Target, small ribosomal subunit protein bS6 from Chloroflexota: MRNYELTVILTPTIAEEDIPQAMQKLQELVTKNGGTITDTQHWGRRRLSYPIEHHTEGNYVTMKLGLEPEKARDLETSLNIAEEYLRYLLLKVSD

Starting antibody Fv: VH: QVQLVQSGAEVKKPGSSVKVSCKASGYTYTYVIFNWVRQAPGQGLEWMGRVNLAYGATDYAEKFKKRVTITADKSTSTAYMELSSLRSEDTAVYYCARKLELLFYSDYWGQGTLVTVSS VL: EIVLTQSPDFQSVTPKEKVTITCSANSAVLDVYWYQQKPDQSPKLWVHGDGSLASGVPSRFSGSGSGTDFTLTINSLEAEDAATYYCHHDEGDYWTFGGGTKVEIK

The site combines strand residues, including I9, W43, R46, R47, Y60, R87, L89 and L91, with loop residues such as S49 and Y50. Target residues carry no prefix, while H: and L: mark the antibody's heavy and light chains, each numbered sequentially. Every structure and binding effect here is computed, and none is measured.

## Candidate 1

Problem: H:Y31 in CDR-H1 rests against R87, and H:F104 in CDR-H3 against R46 and Y60. What do H:Y31D and H:F104L do to the starting design?

Solution: Predicted binding is far weaker, and no reliable pose emerges. Both substitutions remove a ring from beside an arginine, which may cost packing.

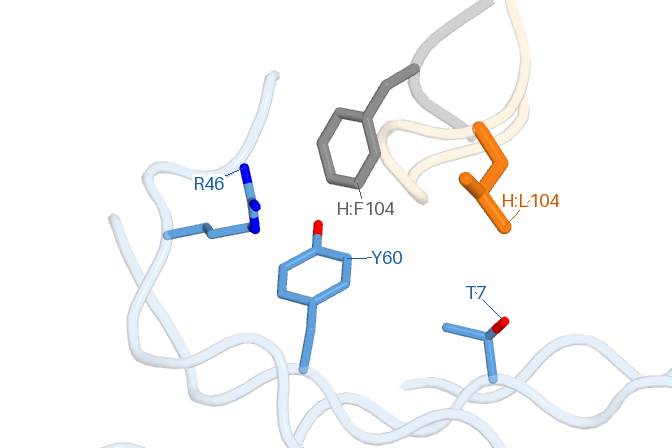
H:F104L near T7, R46 and Y60, with the old side chain gray, the new one orange and the target's residues blue. Dashes in these pictures mark polar contacts in a single prediction; only those that persist from model to model count as bonds in the text.

## Candidate 2

Problem: H:L102 in CDR-H3 lies against T7, I9, R87, Y88 and L89, while L:D93 in CDR-L3 grazes R47. How does H:L102R with L:D93S fare?

Solution: Predicted affinity decreases sharply, leaving the binding geometry uncertain. Arginine probably suits neither the hydrophobic patch nor the positive charge of R87.

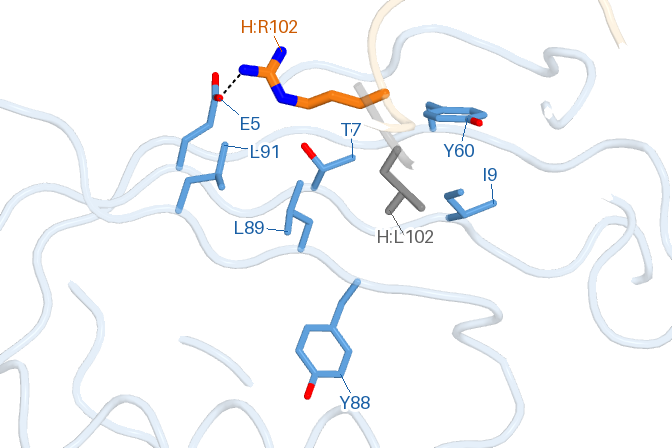
H:L102R near T7, I9, Y88 and L89.

## Candidate 3

Problem: H:L100 in CDR-H3 touches L89, and L:L30 in CDR-L1 touches R46. What follows from H:L100G and L:L30Y?

Solution: This candidate is predicted to bind much more weakly and has no dependable pose. Glycine removes a hydrophobic side chain and may loosen the loop, though the tyrosine's share is unknown.

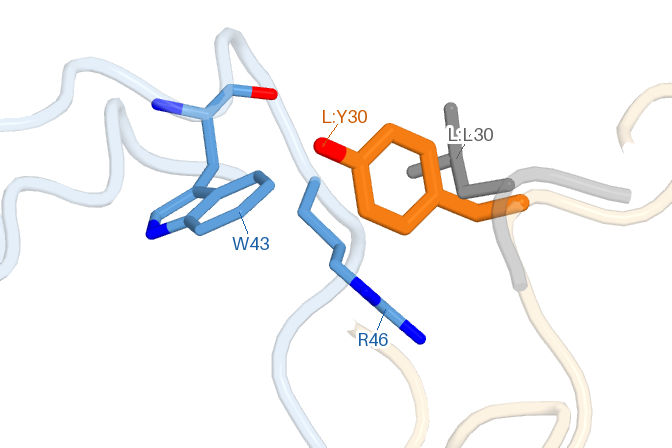
L:L30Y near W43 and R46, with the variant overlaid on the earlier pose.

## Candidate 4

Problem: H:L102 sits on the I9 and L89 patch, whereas L:H89 in CDR-L3 has no lasting target contact. What about H:L102E with L:H89D?

Solution: The pair is predicted to destabilize the complex greatly, and no trustworthy pose results. Burying a charge at H:102 is plausibly costly whatever its sign, but L:H89D could also disturb the antibody itself.

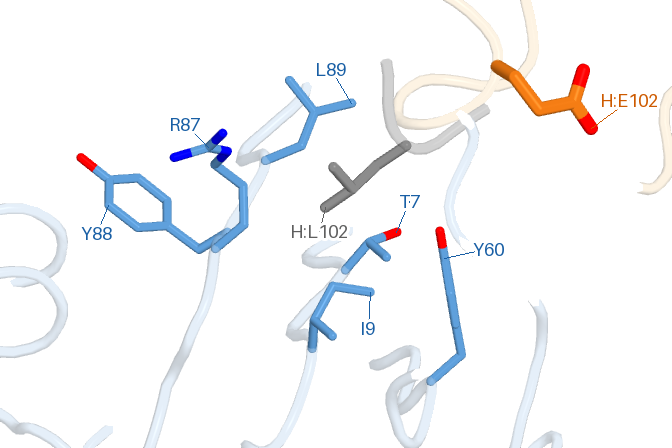
H:L102E near I9, R87 and L89, with the variant overlaid on the earlier pose.

## Candidate 5

Problem: H:F104 contacts R46 and Y60. What does adding a hydroxyl through H:F104Y do?

Solution: Predicted binding is stronger, making this the running best. The tyrosine keeps the ring contacts and hydrogen-bonds to Y60 and the R47 backbone, which likely explains the gain. Elsewhere, Y50 loses H:I33 and H:R50 but gains packing from H:Y55, and L:D50 forms a salt bridge with K64.

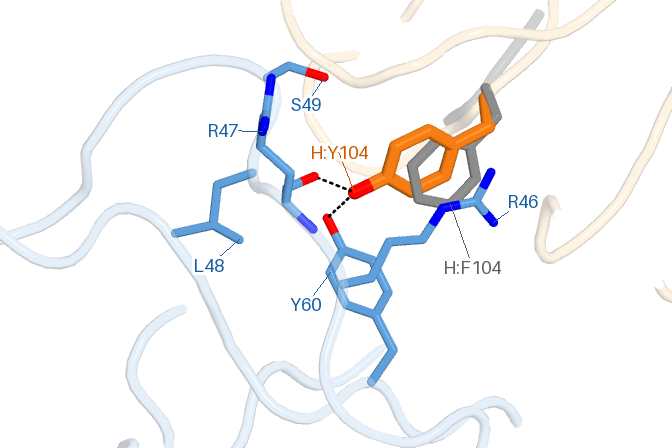
H:F104Y near R46, R47 and Y60.

## Candidate 6

Problem: H:R50 in CDR-H2 hydrogen-bonds to the S49 backbone, and H:Y105 in CDR-H3 brushes E5. How do H:R50Y and H:Y105I compare with the running best?

Solution: Predicted affinity decreases steeply, with no credible placement on the target. Tyrosine may be unable to reproduce the arginine's backbone bond, or isoleucine may reshape CDR-H3.

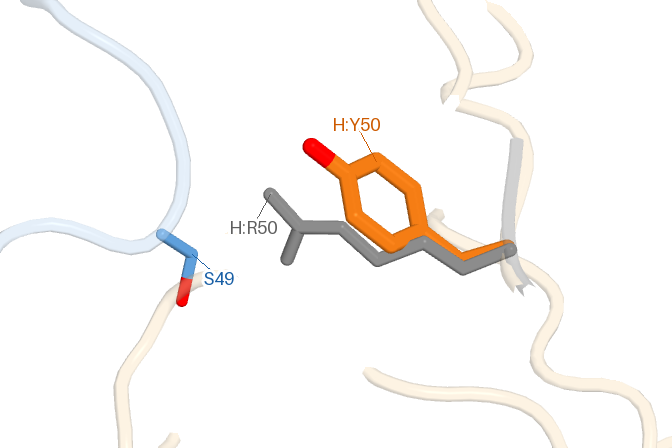
H:R50Y near S49, with the variant overlaid on the earlier pose.

## Candidate 7

Problem: H:N52 in CDR-H2 hardly reaches Y50. H:E101 in CDR-H3 forms a salt bridge with R87 and a backbone hydrogen bond to S49. What happens with H:N52H and H:E101D?

Solution: Together they are predicted to stabilize the complex, and both enter the running best. Histidine packs against Y50, while aspartate keeps the glutamate's interactions. Backbone bonds appear from H:L102 to Y60 and from L:G92 to S49, although H:Y31 leaves R87. The added ring, the shorter acid or both may seat the loops better.

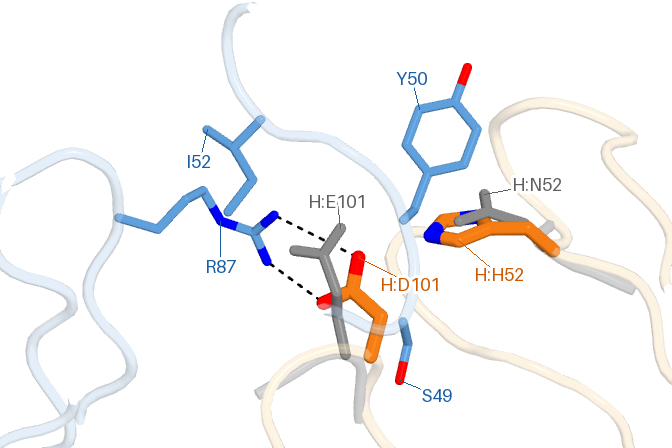
H:E101D and H:N52H near S49, Y50 and R87.

## Candidate 8

Problem: H:A57 in CDR-H2 rests on Y50, and L:L30 on R46. What is the effect of H:A57L with L:L30Q?

Solution: Predicted binding is weaker. Glutamine keeps R46 and hydrogen-bonds to the R47 backbone, but leucine scarcely meets Y50, and H:R50 and L:G92 lose their bonds to S49. The bulkier H:57 may displace this target loop, outweighing the new bond.

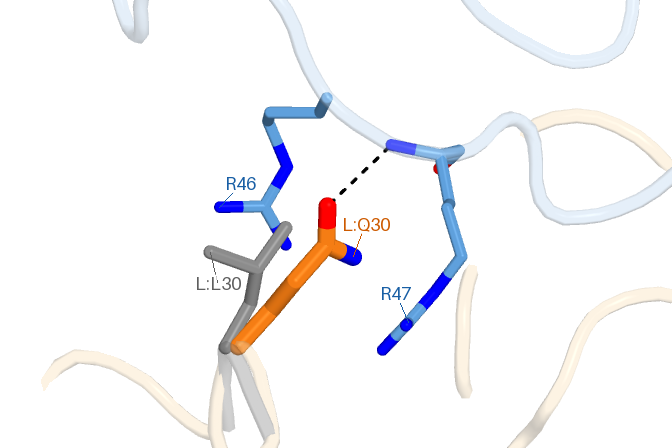
L:L30Q near R46 and R47, with the old binder overlaid on the new pose.

## Candidate 9

Problem: L:L30 touches R46, and L:D93 now packs against R47 and forms a salt bridge with it. Where do L:L30F and L:D93S lead?

Solution: The candidate is predicted to bind more tightly and becomes the running best. Phenylalanine spans W43 and R46, and H:Y31 returns to R87. Serine makes no persistent contact, but L:E91 takes over the R47 salt bridge. Broader packing with the charge pairing preserved is a plausible cause, though neither substitution is tested alone.

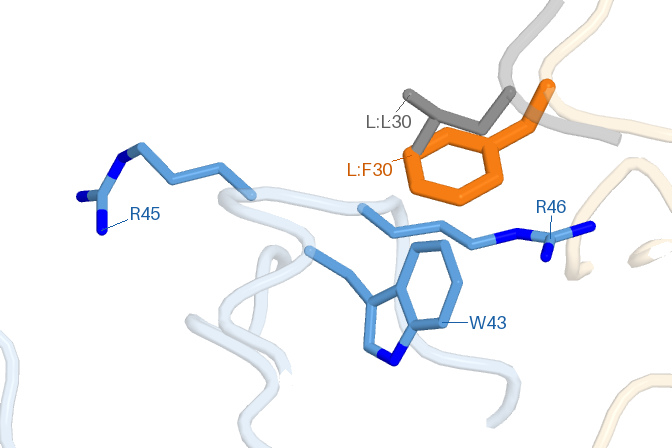
L:L30F near W43, R45 and R46.

## Candidate 10

Problem: H:L102 contacts I9, R87 and L89, and its neighbor H:L103 contacts L89. How do the hydrophobic swaps H:L102V and H:L103F turn out?

Solution: They are predicted to destabilize the complex severely. Valine loses L89, while phenylalanine keeps it and adds L91 and a backbone bond to S49. H:L100 loses L91, and L:F30 loses W43. Shape seems to matter here as well as hydrophobicity.

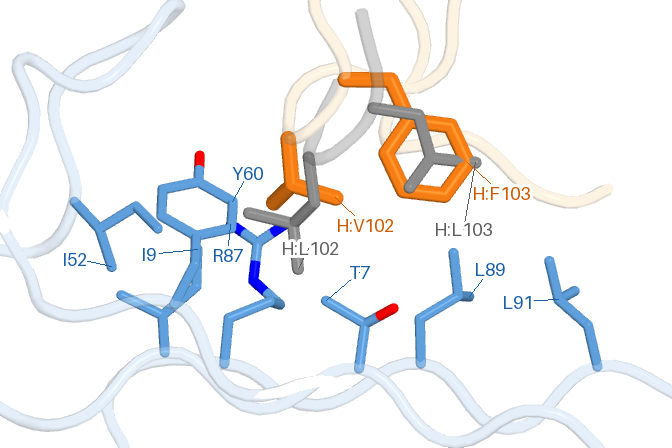
H:L102V and H:L103F near I9, R87, L89 and L91.

## Candidate 11

Problem: H:I33 in CDR-H1 skims S49. H:Y104 packs against R46 and Y60 and hydrogen-bonds to Y60 and the R47 backbone. What do H:I33V and H:Y104P bring?

Solution: Predicted binding is much weaker. Valine still skims S49, while proline touches W43 and R46 without the tyrosine's hydrogen bonds. H:H52 also loses Y50. Removing the ring and hydroxyl while constraining the backbone is the likelier cause.

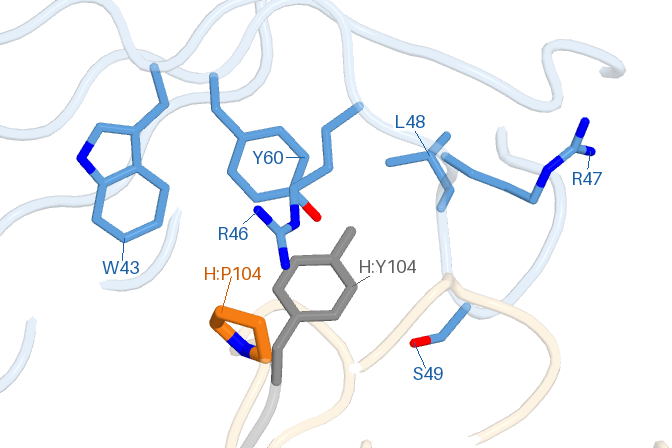
H:Y104P near W43, R46, R47 and Y60.

## Candidate 12

Problem: L:F30 lies across W43 and R46. What does the larger ring system of L:F30W do?

Solution: Predicted affinity is essentially unchanged, so phenylalanine stays. Tryptophan keeps those contacts and reaches R45, suggesting that there is room here but little reward for filling it.

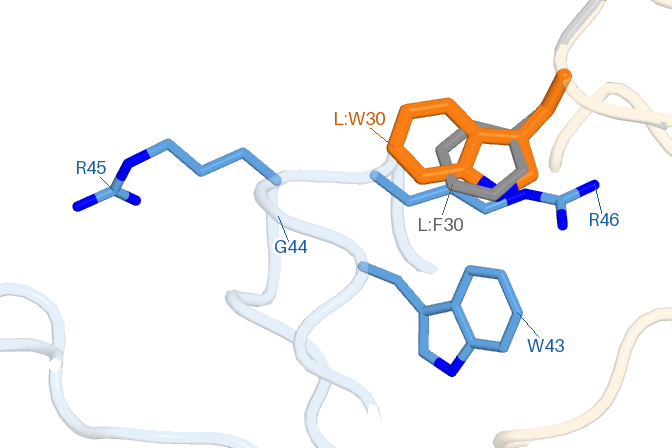
L:F30W near W43, R45 and R46.

## Candidate 13

Problem: L:D50 in CDR-L2 now only grazes W43. What happens when L:D50N removes its charge?

Solution: Predicted binding holds about level, and the running best keeps aspartate. Asparagine is just as peripheral, so the charge probably contributes little in this design.

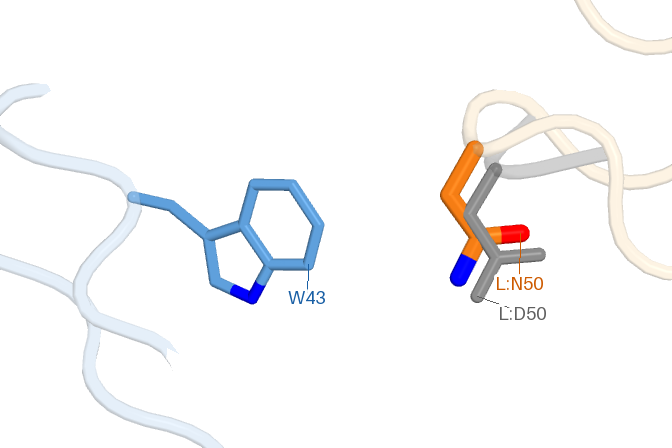
L:D50N near W43.

## Candidate 14

Problem: H:D101 pairs with R87, and H:L103 sits against L89. How does H:D101I with H:L103F fare?

Solution: The candidate is predicted to bind far more weakly, without a convincing pose. Isoleucine cannot form the salt bridge, a likely cost. However, H:L103F also accompanies the predicted loss in candidate 10 and may contribute.

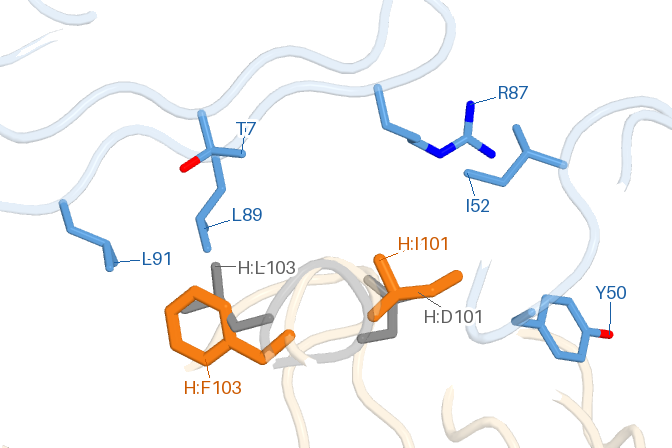
H:L103F and H:D101I near R87, L89 and L91.

## Candidate 15

Problem: H:Y31 leans on R87, and H:K99 in CDR-H3 hydrogen-bonds to S49. What results from H:Y31T and H:K99A?

Solution: Predicted affinity decreases greatly. Threonine hardly reaches R87, and alanine has no stable target contact. The L:E91 bridge to R47 and the L:G92 bond to S49 also vanish, so shortening these side chains may unsettle the wider interface.

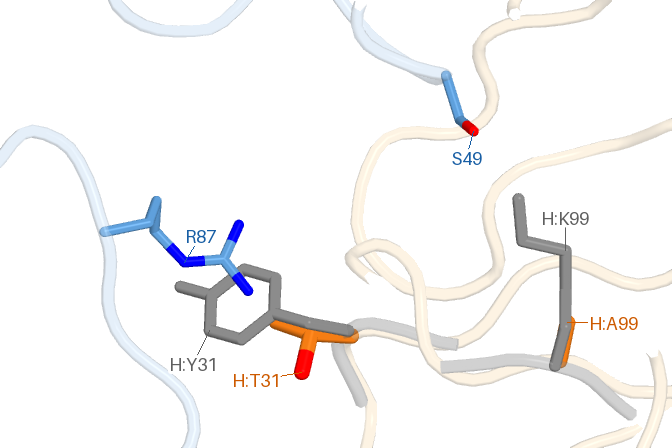
H:Y31T and H:K99A near S49 and R87.

## What the target wants

The overall best is candidate 9, carrying H:N52H, H:E101D, H:F104Y, L:L30F and L:D93S. It is predicted to bind far more tightly than the start, with a confidently modelled interface.

Final sequence: VH: QVQLVQSGAEVKKPGSSVKVSCKASGYTYTYVIFNWVRQAPGQGLEWMGRVHLAYGATDYAEKFKKRVTITADKSTSTAYMELSSLRSEDTAVYYCARKLDLLYYSDYWGQGTLVTVSS VL: EIVLTQSPDFQSVTPKEKVTITCSANSAVFDVYWYQQKPDQSPKLWVHGDGSLASGVPSRFSGSGSGTDFTLTINSLEAEDAATYYCHHDEGSYWTFGGGTKVEIK

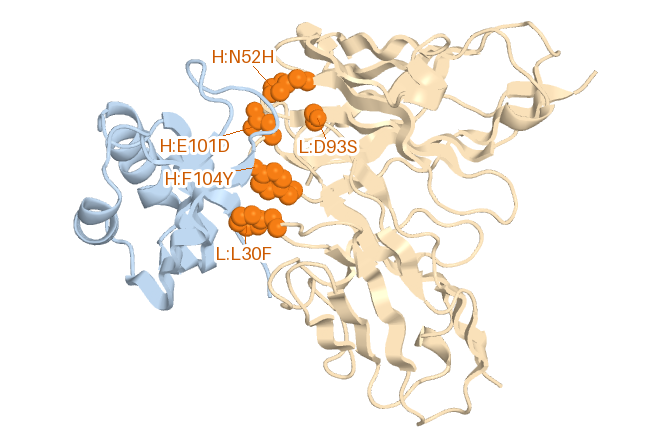
The whole final complex, with the target pale blue, the binder pale orange and side chains that differ from the start as orange spheres.

The predictions favor a CDR-H3 that lays leucines at H:100, H:102 and H:103 over I9, L89 and L91. Tyrosine at H:104, packing against R46 and bonding to Y60 and the R47 backbone, is the only gain traced to a single substitution.

Around this core, they favor acids facing the arginines: H:D101 at R87, L:D31 at R46 and L:E91 at R47. Rings suit H:31 beside R87, H:52 and H:55 beside Y50, and L:30 across W43 and R46, where phenylalanine suffices. H:R50, H:K99 and the L:G92 backbone supply hydrogen bonds to S49.

The predictions argue against charge or a shorter side chain at H:102, extra bulk at H:57 or H:103, and removing the H:104 ring, the H:101 acid or the partners of S49. Each warning rests on paired substitutions, so the blame on any one position remains an inference.